Nanobody variants against a Bacteroidota thioesterase-like protein

The target was a fluoroacetyl-CoA-specific thioesterase-like domain-containing protein from Bacteroidota.

Target sequence: MEIGKKLIIEKLVKESDTAAYYGSGFLHVFATPAMIALMEQSAHLLAKFSLTDTQDTVGIEVNVKHTRATPLGAKVYAEAELVAIDGKKLTFKVKAFDDSGSIGEGTHIRYIINPSKYMDRLS

Starting nanobody, numbered sequentially like the target: EVQLVESGGGLVQPGGSLRLSCAASGFTDSIITNGWFRQAPGQEREFVALILYSGRFTDYSDSARGRFTISRDNAKNTVYLQMNSLKPEDTGVYFCAAVARDPLNQHTFHLYWGQGTQVTVSS

Backbone model:
């Protein structure tokens, strides 16, 4: 697992990605929680490419700004960059953009876990 | 059945070139990202290159940058790795990876691996 590695993913903004769908607003635009989910998905997959089959990660912090709206049907992207490793704690710089430029950015922290042990502790 | 099948590996002399192919078949989900990874005996699998399905973004490991090129042929649903200026250190099994979004649940991602193709660089 190397600091500076990036992963970008993309999707079209569907109705289920809108603020109206999430109940976080009335507008049919790309919702802030949907942007956060896409950023987190990018960071999760970036980490997973470097982990063994017995390892995964869970999100423990999201600190981002959503700075511009994107309409329904437009394409959006999320980029995660691994910027720090502290034991099992992974820190990512996350960005989101559409075809017109940046729409959000910030940081995300994930923790490396063993899925079966992690789930056993919850029960 | 979802499959990723690598081909194009073989024995080559130092300074030579190989082109690896990864043919994807049986996907009902939408591939969003492809990657190449490699593993030498007794070592962990390491990142080599990745490409976004649209082709708009690529990234490389430090050891691959400037020597290897990842590309896609979307009509053939095939990802390539052009490897030039090969070195003995490039010897290993090369794995293709794909990240795909579930067509019925846009929040569900699947990570797929091929079985690998052997690359041997020796004089």
């Amino acid at each position: 697992m190397e600091i500076g590695k990036k992963l970008i993913i993309e999707k079209l903004v569907k109705e289920s990605d809108t603020a109206a769908y999430y109940g976080s607003g009335f507008l049919h635009v790309f919702a802030t929680p949907a942007m956060i989910a896409l950023m987190e998905q990018s960071a999760h997959l970036l980490a997973k490419f470097s982990l063994t089959d017995t390892q995964d990660t869970v999100g423990i912090e999201v600190n981002v700004k959503h700075t511009r709206a994107t309409p329904l049907g437009a394409k959006v992207y999320a980029e995660a960059e691994l910027v720090a490793i502290d034991g099992k704690k992974l820190t990512f710089k996350v960005k989101a953009f559409d075809d017109s430029g940046s729409i959000g950015e910030g940081t995300h922290i994930r923790y490396i876990i063993n899925p079966s042990k992690y789930m056993d502790r919850l029960s | 059945e979802v499959q990723l099948v690598e081909s194009g590996g073989g024995l080559v002399q130092p300074g030579g070139s190989l082109r690896l192919s990864c043919a994807a078949s049986g996907f009902t989900d939408s591939i969003i990202t492809n990657g190449w990874f490699r593993q030498a005996p007794g070592q962990e699998r390491e990142f080599v290159a990745l490409i976004l399905y649209s082709g708009r973004f690529t990234d490389y490991s430090d050891s691959a940058r400037g020597r290897f090129t990842i590309s896609r042929d979307n009509a053939k649903n095939t990802v390539y790795l052009q490897m030039n200026s090969l070195k003995p250190e490039d010897t290993g099994v090369y794995f293709c990876a794909a990240v795909a979004r579930d067509p019925l649940n846009q929040h569900t991602f699947h990570l797929y691996w091929g079985q690998g193709t052997q690359v041997t660089v020796s004089s």

Every structure and binding effect described here was computed rather than measured.

Mutant 1. Ile32Tyr+Leu52Trp replaced the binder's CDR1 Ile32, which lay against target Ile9, and CDR2 Leu52, which covered target Ile8, Ile9 and Glu10. This mutant was predicted to bind far more weakly than the start, which remained the working design. It could not be placed reliably, perhaps because two bulky rings crowded the target strand.

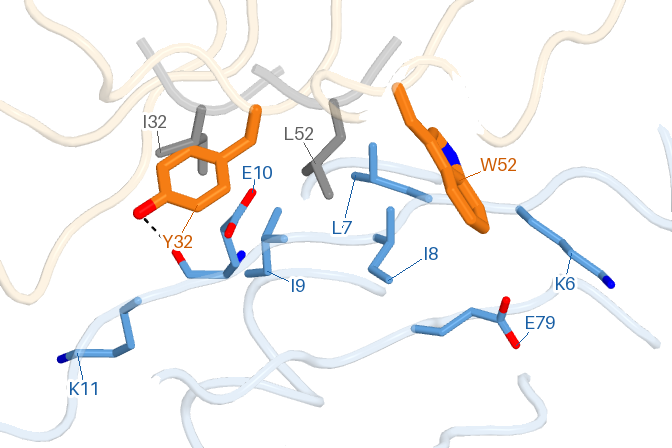
Ile32Tyr+Leu52Trp near target Ile8, Ile9 and Glu10, with old side chains gray, new ones orange and target residues blue. Dashes in these pictures mark polar contacts in a single prediction; the text follows the consensus of the predictions, so the two can differ.

Mutant 2. Phe109His changed a CDR3 ring resting on the target's helical Gln41 and Leu45. With this substitution, the complex was expected to be about as stable as before, and it was not kept. Histidine retained only Gln41, and binder Gln106 lost hydrogen bonds to target Lys11, Ser16 and Asp17, suggesting that those bonds contributed little.

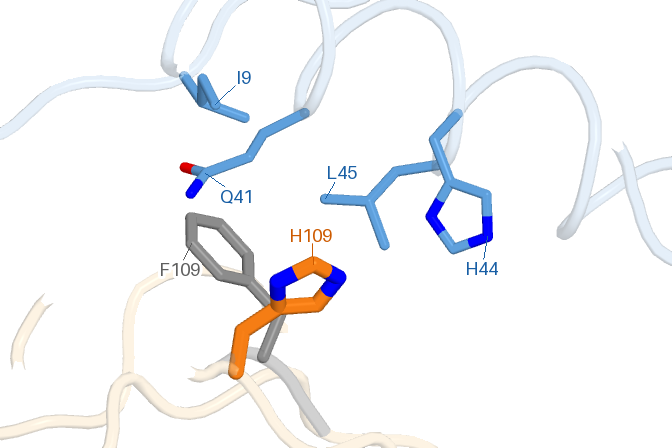
Phe109His beside target Gln41, His44 and Leu45.

Mutant 3. Val99Leu+Arg101Gln altered CDR3, where Val99 touched target Leu45 and Phe49, and Arg101 lay along target Lys11 and hydrogen-bonded to the Glu10 backbone. Predicted binding moved downward. No dependable arrangement emerged, so contacts could not show which substitution was responsible.

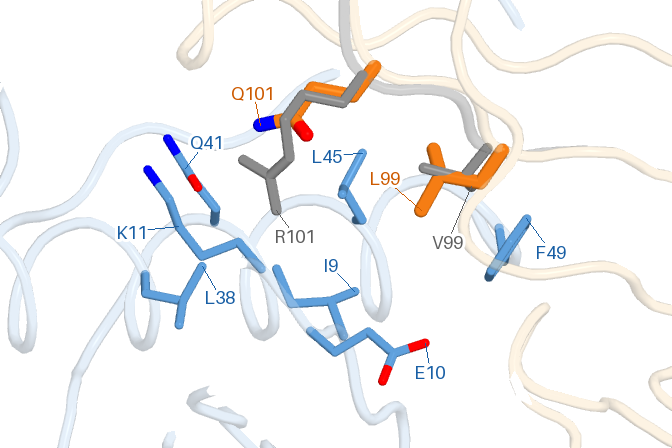
Val99Leu+Arg101Gln with target Glu10, Lys11, Leu45 and Phe49.

Mutant 4. Leu50Glu+Leu52Gln replaced CDR2 leucines that together spanned target Leu7 through Glu10. The pair merited a look because it impaired predicted binding. The geometry was uncertain, but burying polar groups against a largely hydrophobic strand probably cost them favorable interactions with water.

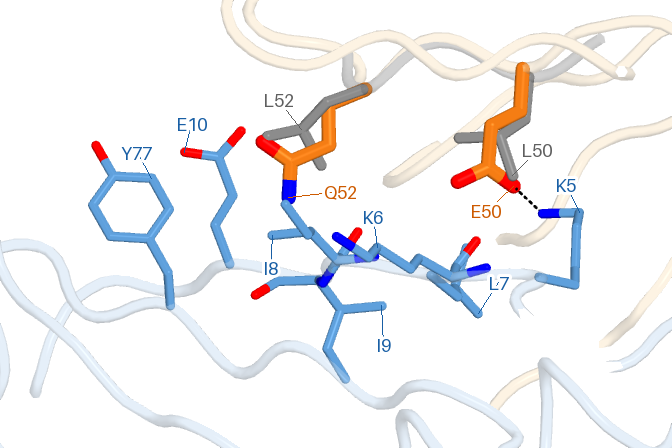
Leu50Glu+Leu52Gln along target Leu7 through Glu10.

Mutant 5. Arg101Trp+His107Tyr exchanged the arginine beside target Glu10 and Lys11, and a CDR3 histidine that grazed target Asp17, Tyr22 and Gln41. Built from the working design, this variant was the weaker predicted binder. Its placement was unresolved, leaving crowding by the larger rings only a possibility.

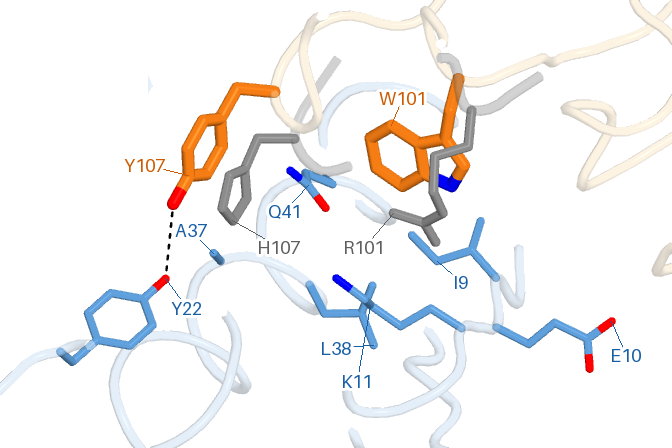
Arg101Trp+His107Tyr near target Glu10, Lys11, Tyr22 and Gln41.

Mutant 6. Asp59Ser+Phe109Asn replaced a CDR2 aspartate that brushed target Lys5 and Lys6, and the ring on target Gln41 and Leu45. This mutant was computed to bind about as strongly as the working design and was set aside. Ser59 made no lasting contact, while Asn109 hydrogen-bonded to Gln41 and still met Leu45. A new backbone hydrogen bond between binder His107 and target Gln41 may have helped offset bonds lost by binder Gln106.

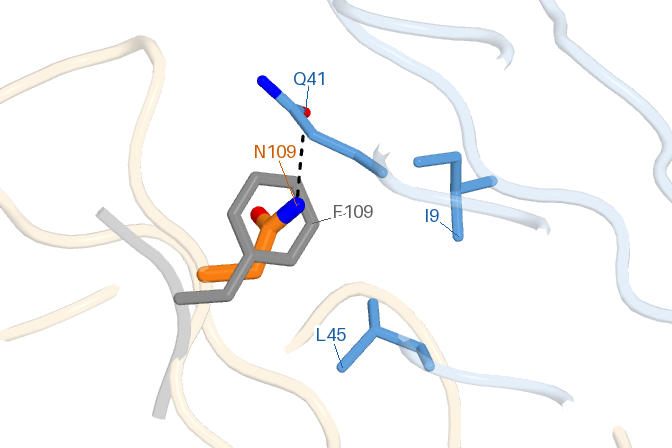
Phe109Asn with target Ile9, Gln41 and Leu45.

Mutant 7. Ser54Met+Phe109Asp changed a CDR2 serine just reaching target Glu10, along with the same ring on Gln41 and Leu45. Given both substitutions, the complex was predicted to be far less stable. No trustworthy structure resulted. Since histidine and asparagine had been tolerated at 109, a negative charge beside target Leu45 was a plausible cause, although Met54 could have contributed.

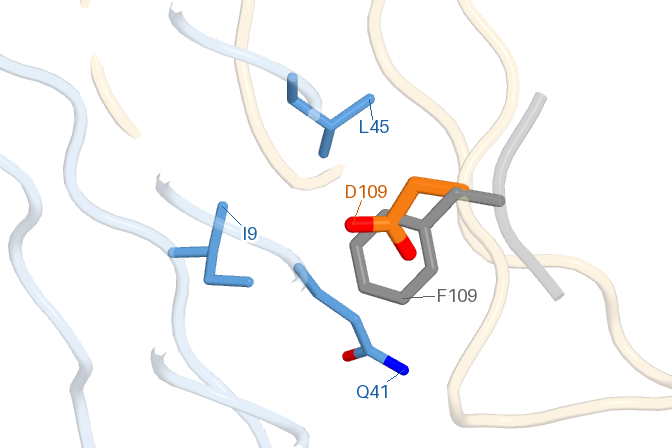
Phe109Asp, overlaid on the earlier design's pose, near target Ile9, Gln41 and Leu45.

Mutant 8. Thr33Leu replaced a CDR1 threonine that only skimmed target Ile8 and Ile9. Predicted binding moved sharply upward, and this became the working design. Leu33 reached target Phe49, so the longer, nonpolar side chain probably filled hydrophobic space between strand and helix.

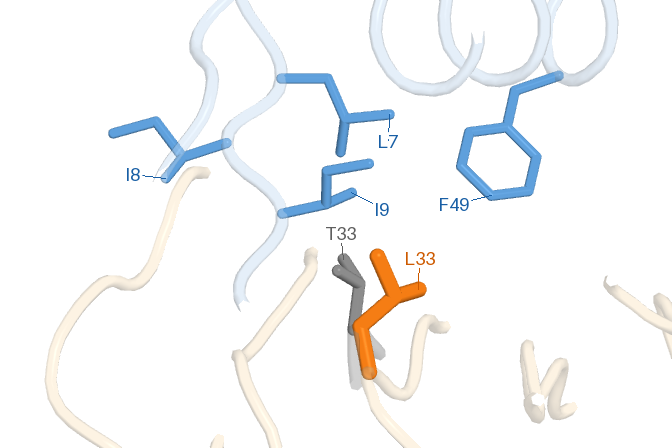
Thr33Leu among target Leu7, Ile8, Ile9 and Phe49.

Mutant 9. Ile32Thr+Leu52Arg altered the isoleucine on target Ile9 and the leucine on target Ile8 and Glu10. The pair was notable for reducing predicted binding. The nanobody sat differently, with Thr32 making no consistent contact and Arg52 hydrogen-bonding to the backbone of target Phe49. The original site may not have accommodated a long, charged side chain.

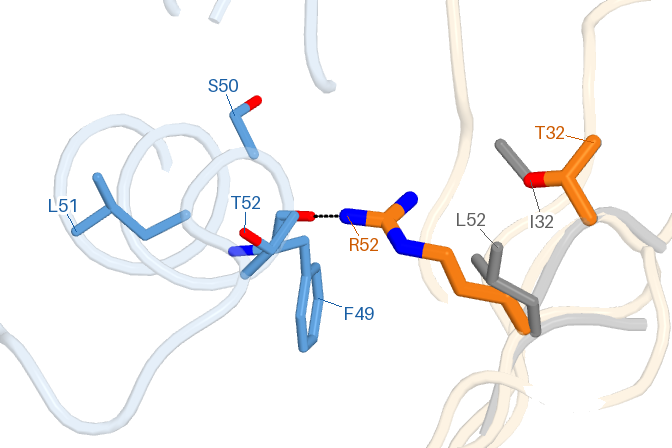
Ile32Thr+Leu52Arg near target Phe49 through Thr52, with the old binder overlaid on the new pose.

Mutant 10. Phe109Leu+Leu111Ile changed the ring on target Gln41 and Leu45, and a CDR3 leucine loosely adjoining target Lys48 and Phe49. Derived from the working design, this variant was the stronger predicted binder and replaced it. Leu109 preserved the ring's contacts, while Ile111 settled against Leu45 and Phe49. A closer fit to the helix seemed likely, though neither substitution was tested alone.

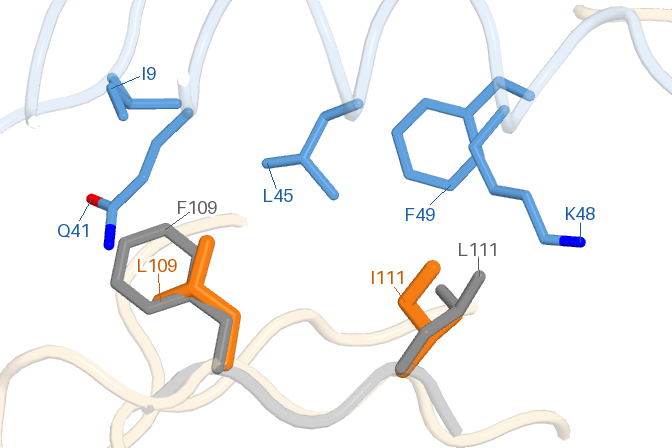
Phe109Leu+Leu111Ile beside target Gln41, Leu45, Lys48 and Phe49.

Mutant 11. Leu33Val+Arg101Lys shortened Leu33, now lightly touching target Leu7 through Ile9, and Arg101, which leaned on target Lys11 and hydrogen-bonded to Gln41 and the Glu10 backbone. This mutant was predicted to bind far more weakly than the working design. Val33 only grazed target Ile9, and Lys101 lost the arginine's bonds and approached the target's positive Lys14. Poorer filling and charge repulsion may both have mattered.

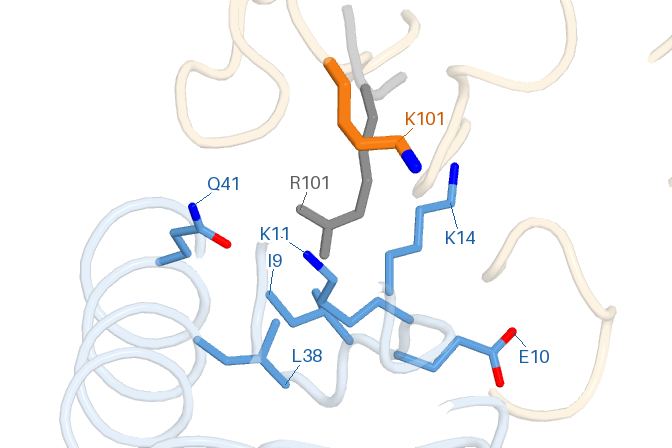
Arg101Lys with target Glu10, Lys11, Lys14 and Gln41.

Mutant 12. Leu52Ser+His107Tyr replaced the leucine on target Ile8 and Glu10, and a histidine now hydrogen-bonded to target Asp17 and Gln41. With the pair installed, modelled stability stayed about the same, and neither was kept. Ser52 hydrogen-bonded to Glu10, while Tyr107 kept the histidine's bonds and added contacts with target Ser16, Tyr22 and Ala37. Lost hydrophobic contact, including binder Leu50 against target Leu7, may have cancelled these gains.

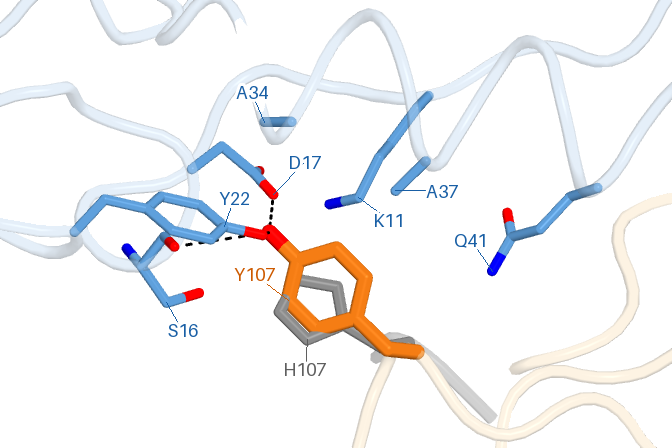
His107Tyr among target Ser16, Asp17, Tyr22, Ala37 and Gln41.

Mutant 13. Arg56Leu+Arg101Ala removed CDR2 Arg56, which hydrogen-bonded to target Tyr77 and formed a salt bridge with target Asp99, and Arg101, which engaged target Glu10, Lys11 and Gln41. Predicted binding showed no clear movement, and the working design stood. Leu56 scarcely reached Tyr77, and Ala101 had no stable partner. The contacts did not explain why these losses were tolerated.

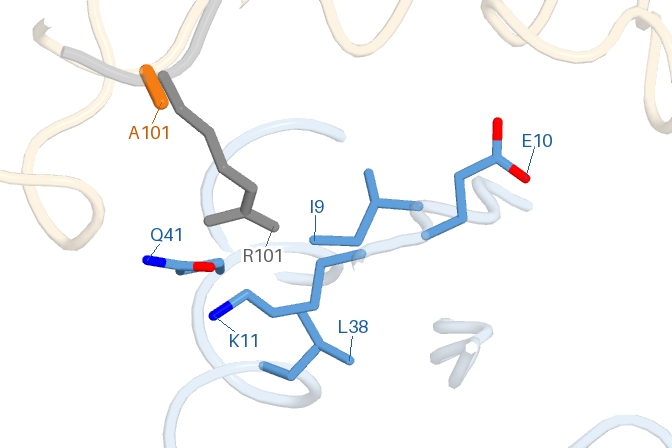
Arg101Ala near target Glu10, Lys11 and Gln41.

Mutant 14. Phe57Leu replaced a CDR2 ring nestled against target Ile8, Tyr77 and Phe97. It deserved attention because it weakened predicted binding. Leu57 held only Ile8, suggesting that the larger ring was needed to reach the target's aromatic residues.

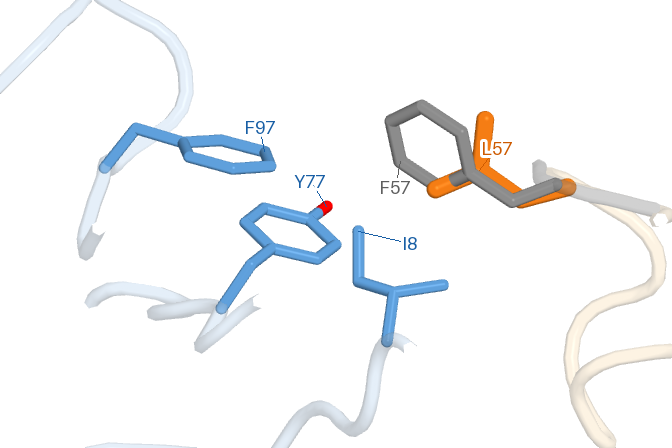
Phe57Leu with target Ile8, Tyr77 and Phe97.

Mutant 15. Tyr53Trp enlarged a CDR2 residue in glancing contact with target Glu10. Made from the working design, this variant was predicted to be neither clearly stronger nor weaker, and was not retained. Tryptophan remained equally peripheral, so its extra surface probably went unused.

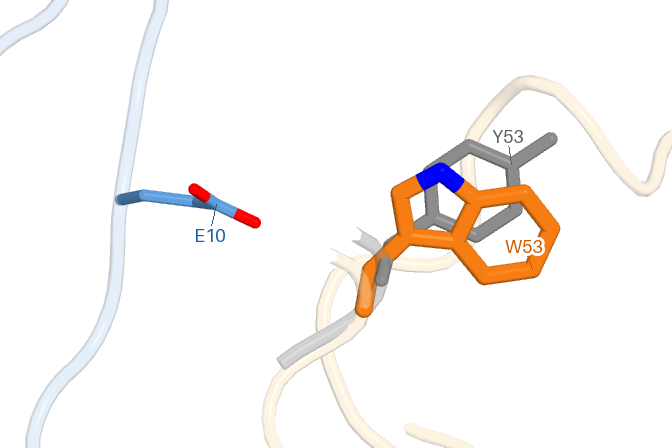
Tyr53Trp beside target Glu10.

Mutant 16. Leu52Val+Asp59Leu changed the leucine on target Ile8 and Glu10, and the aspartate at the edge of target Lys6. This mutant was predicted to bind more strongly and became the working design. Val52 kept Glu10, while Leu59 lay against target Lys5 and Lys6, presumably along their hydrocarbon stems. Binder Leu33 gained target Leu7, binder Leu50 moved from Leu7 to Phe49, and binder Asp62 formed a salt bridge with Lys5. The benefit may have come from this wider adjustment.

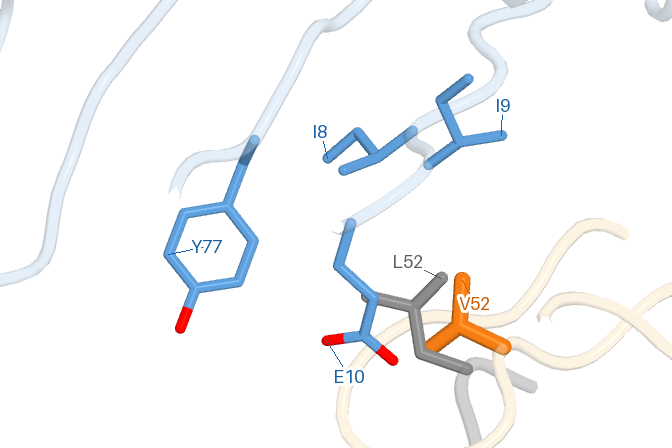
Leu52Val near target Ile8, Ile9, Glu10 and Tyr77.

Mutant 17. Arg56Leu+Val99Ile replaced the arginine bonded to target Tyr77 and Asp99, and the binder valine on target Leu45 and Phe49. On acquiring both, the binder was expected to form a less stable complex. Ile99 kept the valine's partners, but Leu56 disengaged, binder Val52 and Ser54 lost contacts with target Glu10, and binder Phe57 lost Tyr77. Because Arg56Leu had been tolerated in another pairing, extra bulk at 99 was a possible cause, consistent with mutant 3.

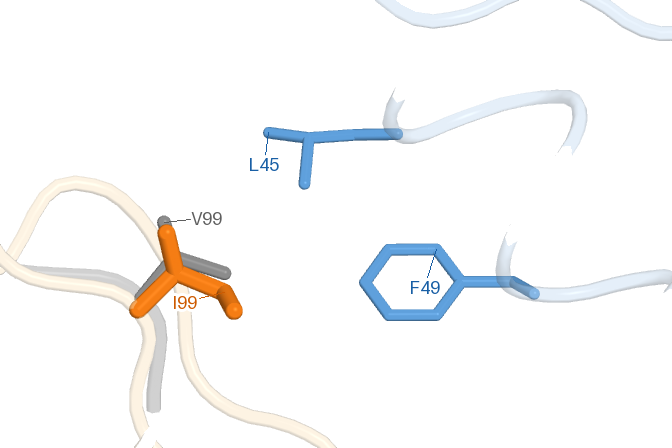
Val99Ile against target Leu45 and Phe49.

The best design overall was mutant 16, carrying Thr33Leu+Leu52Val+Asp59Leu+Phe109Leu+Leu111Ile, and it was predicted to bind far better than the start.

Final sequence: EVQLVESGGGLVQPGGSLRLSCAASGFTDSIILNGWFRQAPGQEREFVALIVYSGRFTLYSDSARGRFTISRDNAKNTVYLQMNSLKPEDTGVYFCAAVARDPLNQHTLHIYWGQGTQVTVSS

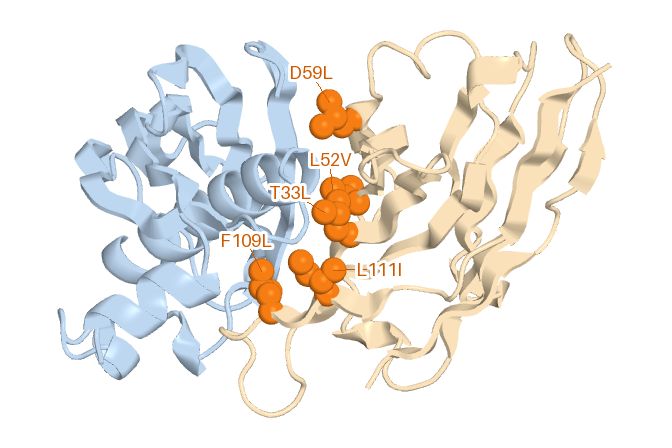
The final complex, with the target pale blue, the binder pale orange and side chains that differ from the start as orange spheres.

The predictions favored a binder that covered the target's Lys5 to Glu10 strand and its helical Leu45 and Phe49 with moderately sized aliphatic side chains. On the binder, the clearest evidence supported leucine at 33 and, as an aromatic exception, phenylalanine at 57, facing target Ile8, Tyr77 and Phe97. Val52 with Leu59, and Leu109 with Ile111, were favored as pairs, alongside the retained Leu50 and Val99. Binder Arg56, Arg101, Gln106 and His107 supplied surrounding polar contacts, although gaining or losing hydrogen bonds was a poor guide to predicted binding.

The predictions argued against shrinking binder Phe57. Less certainly, since these substitutions came in pairs, they also disfavored replacing Ile32, acidic residues at 50 or 109, long or bulky residues at 52, enlarging Val99, and combining valine at 33 with lysine at 101.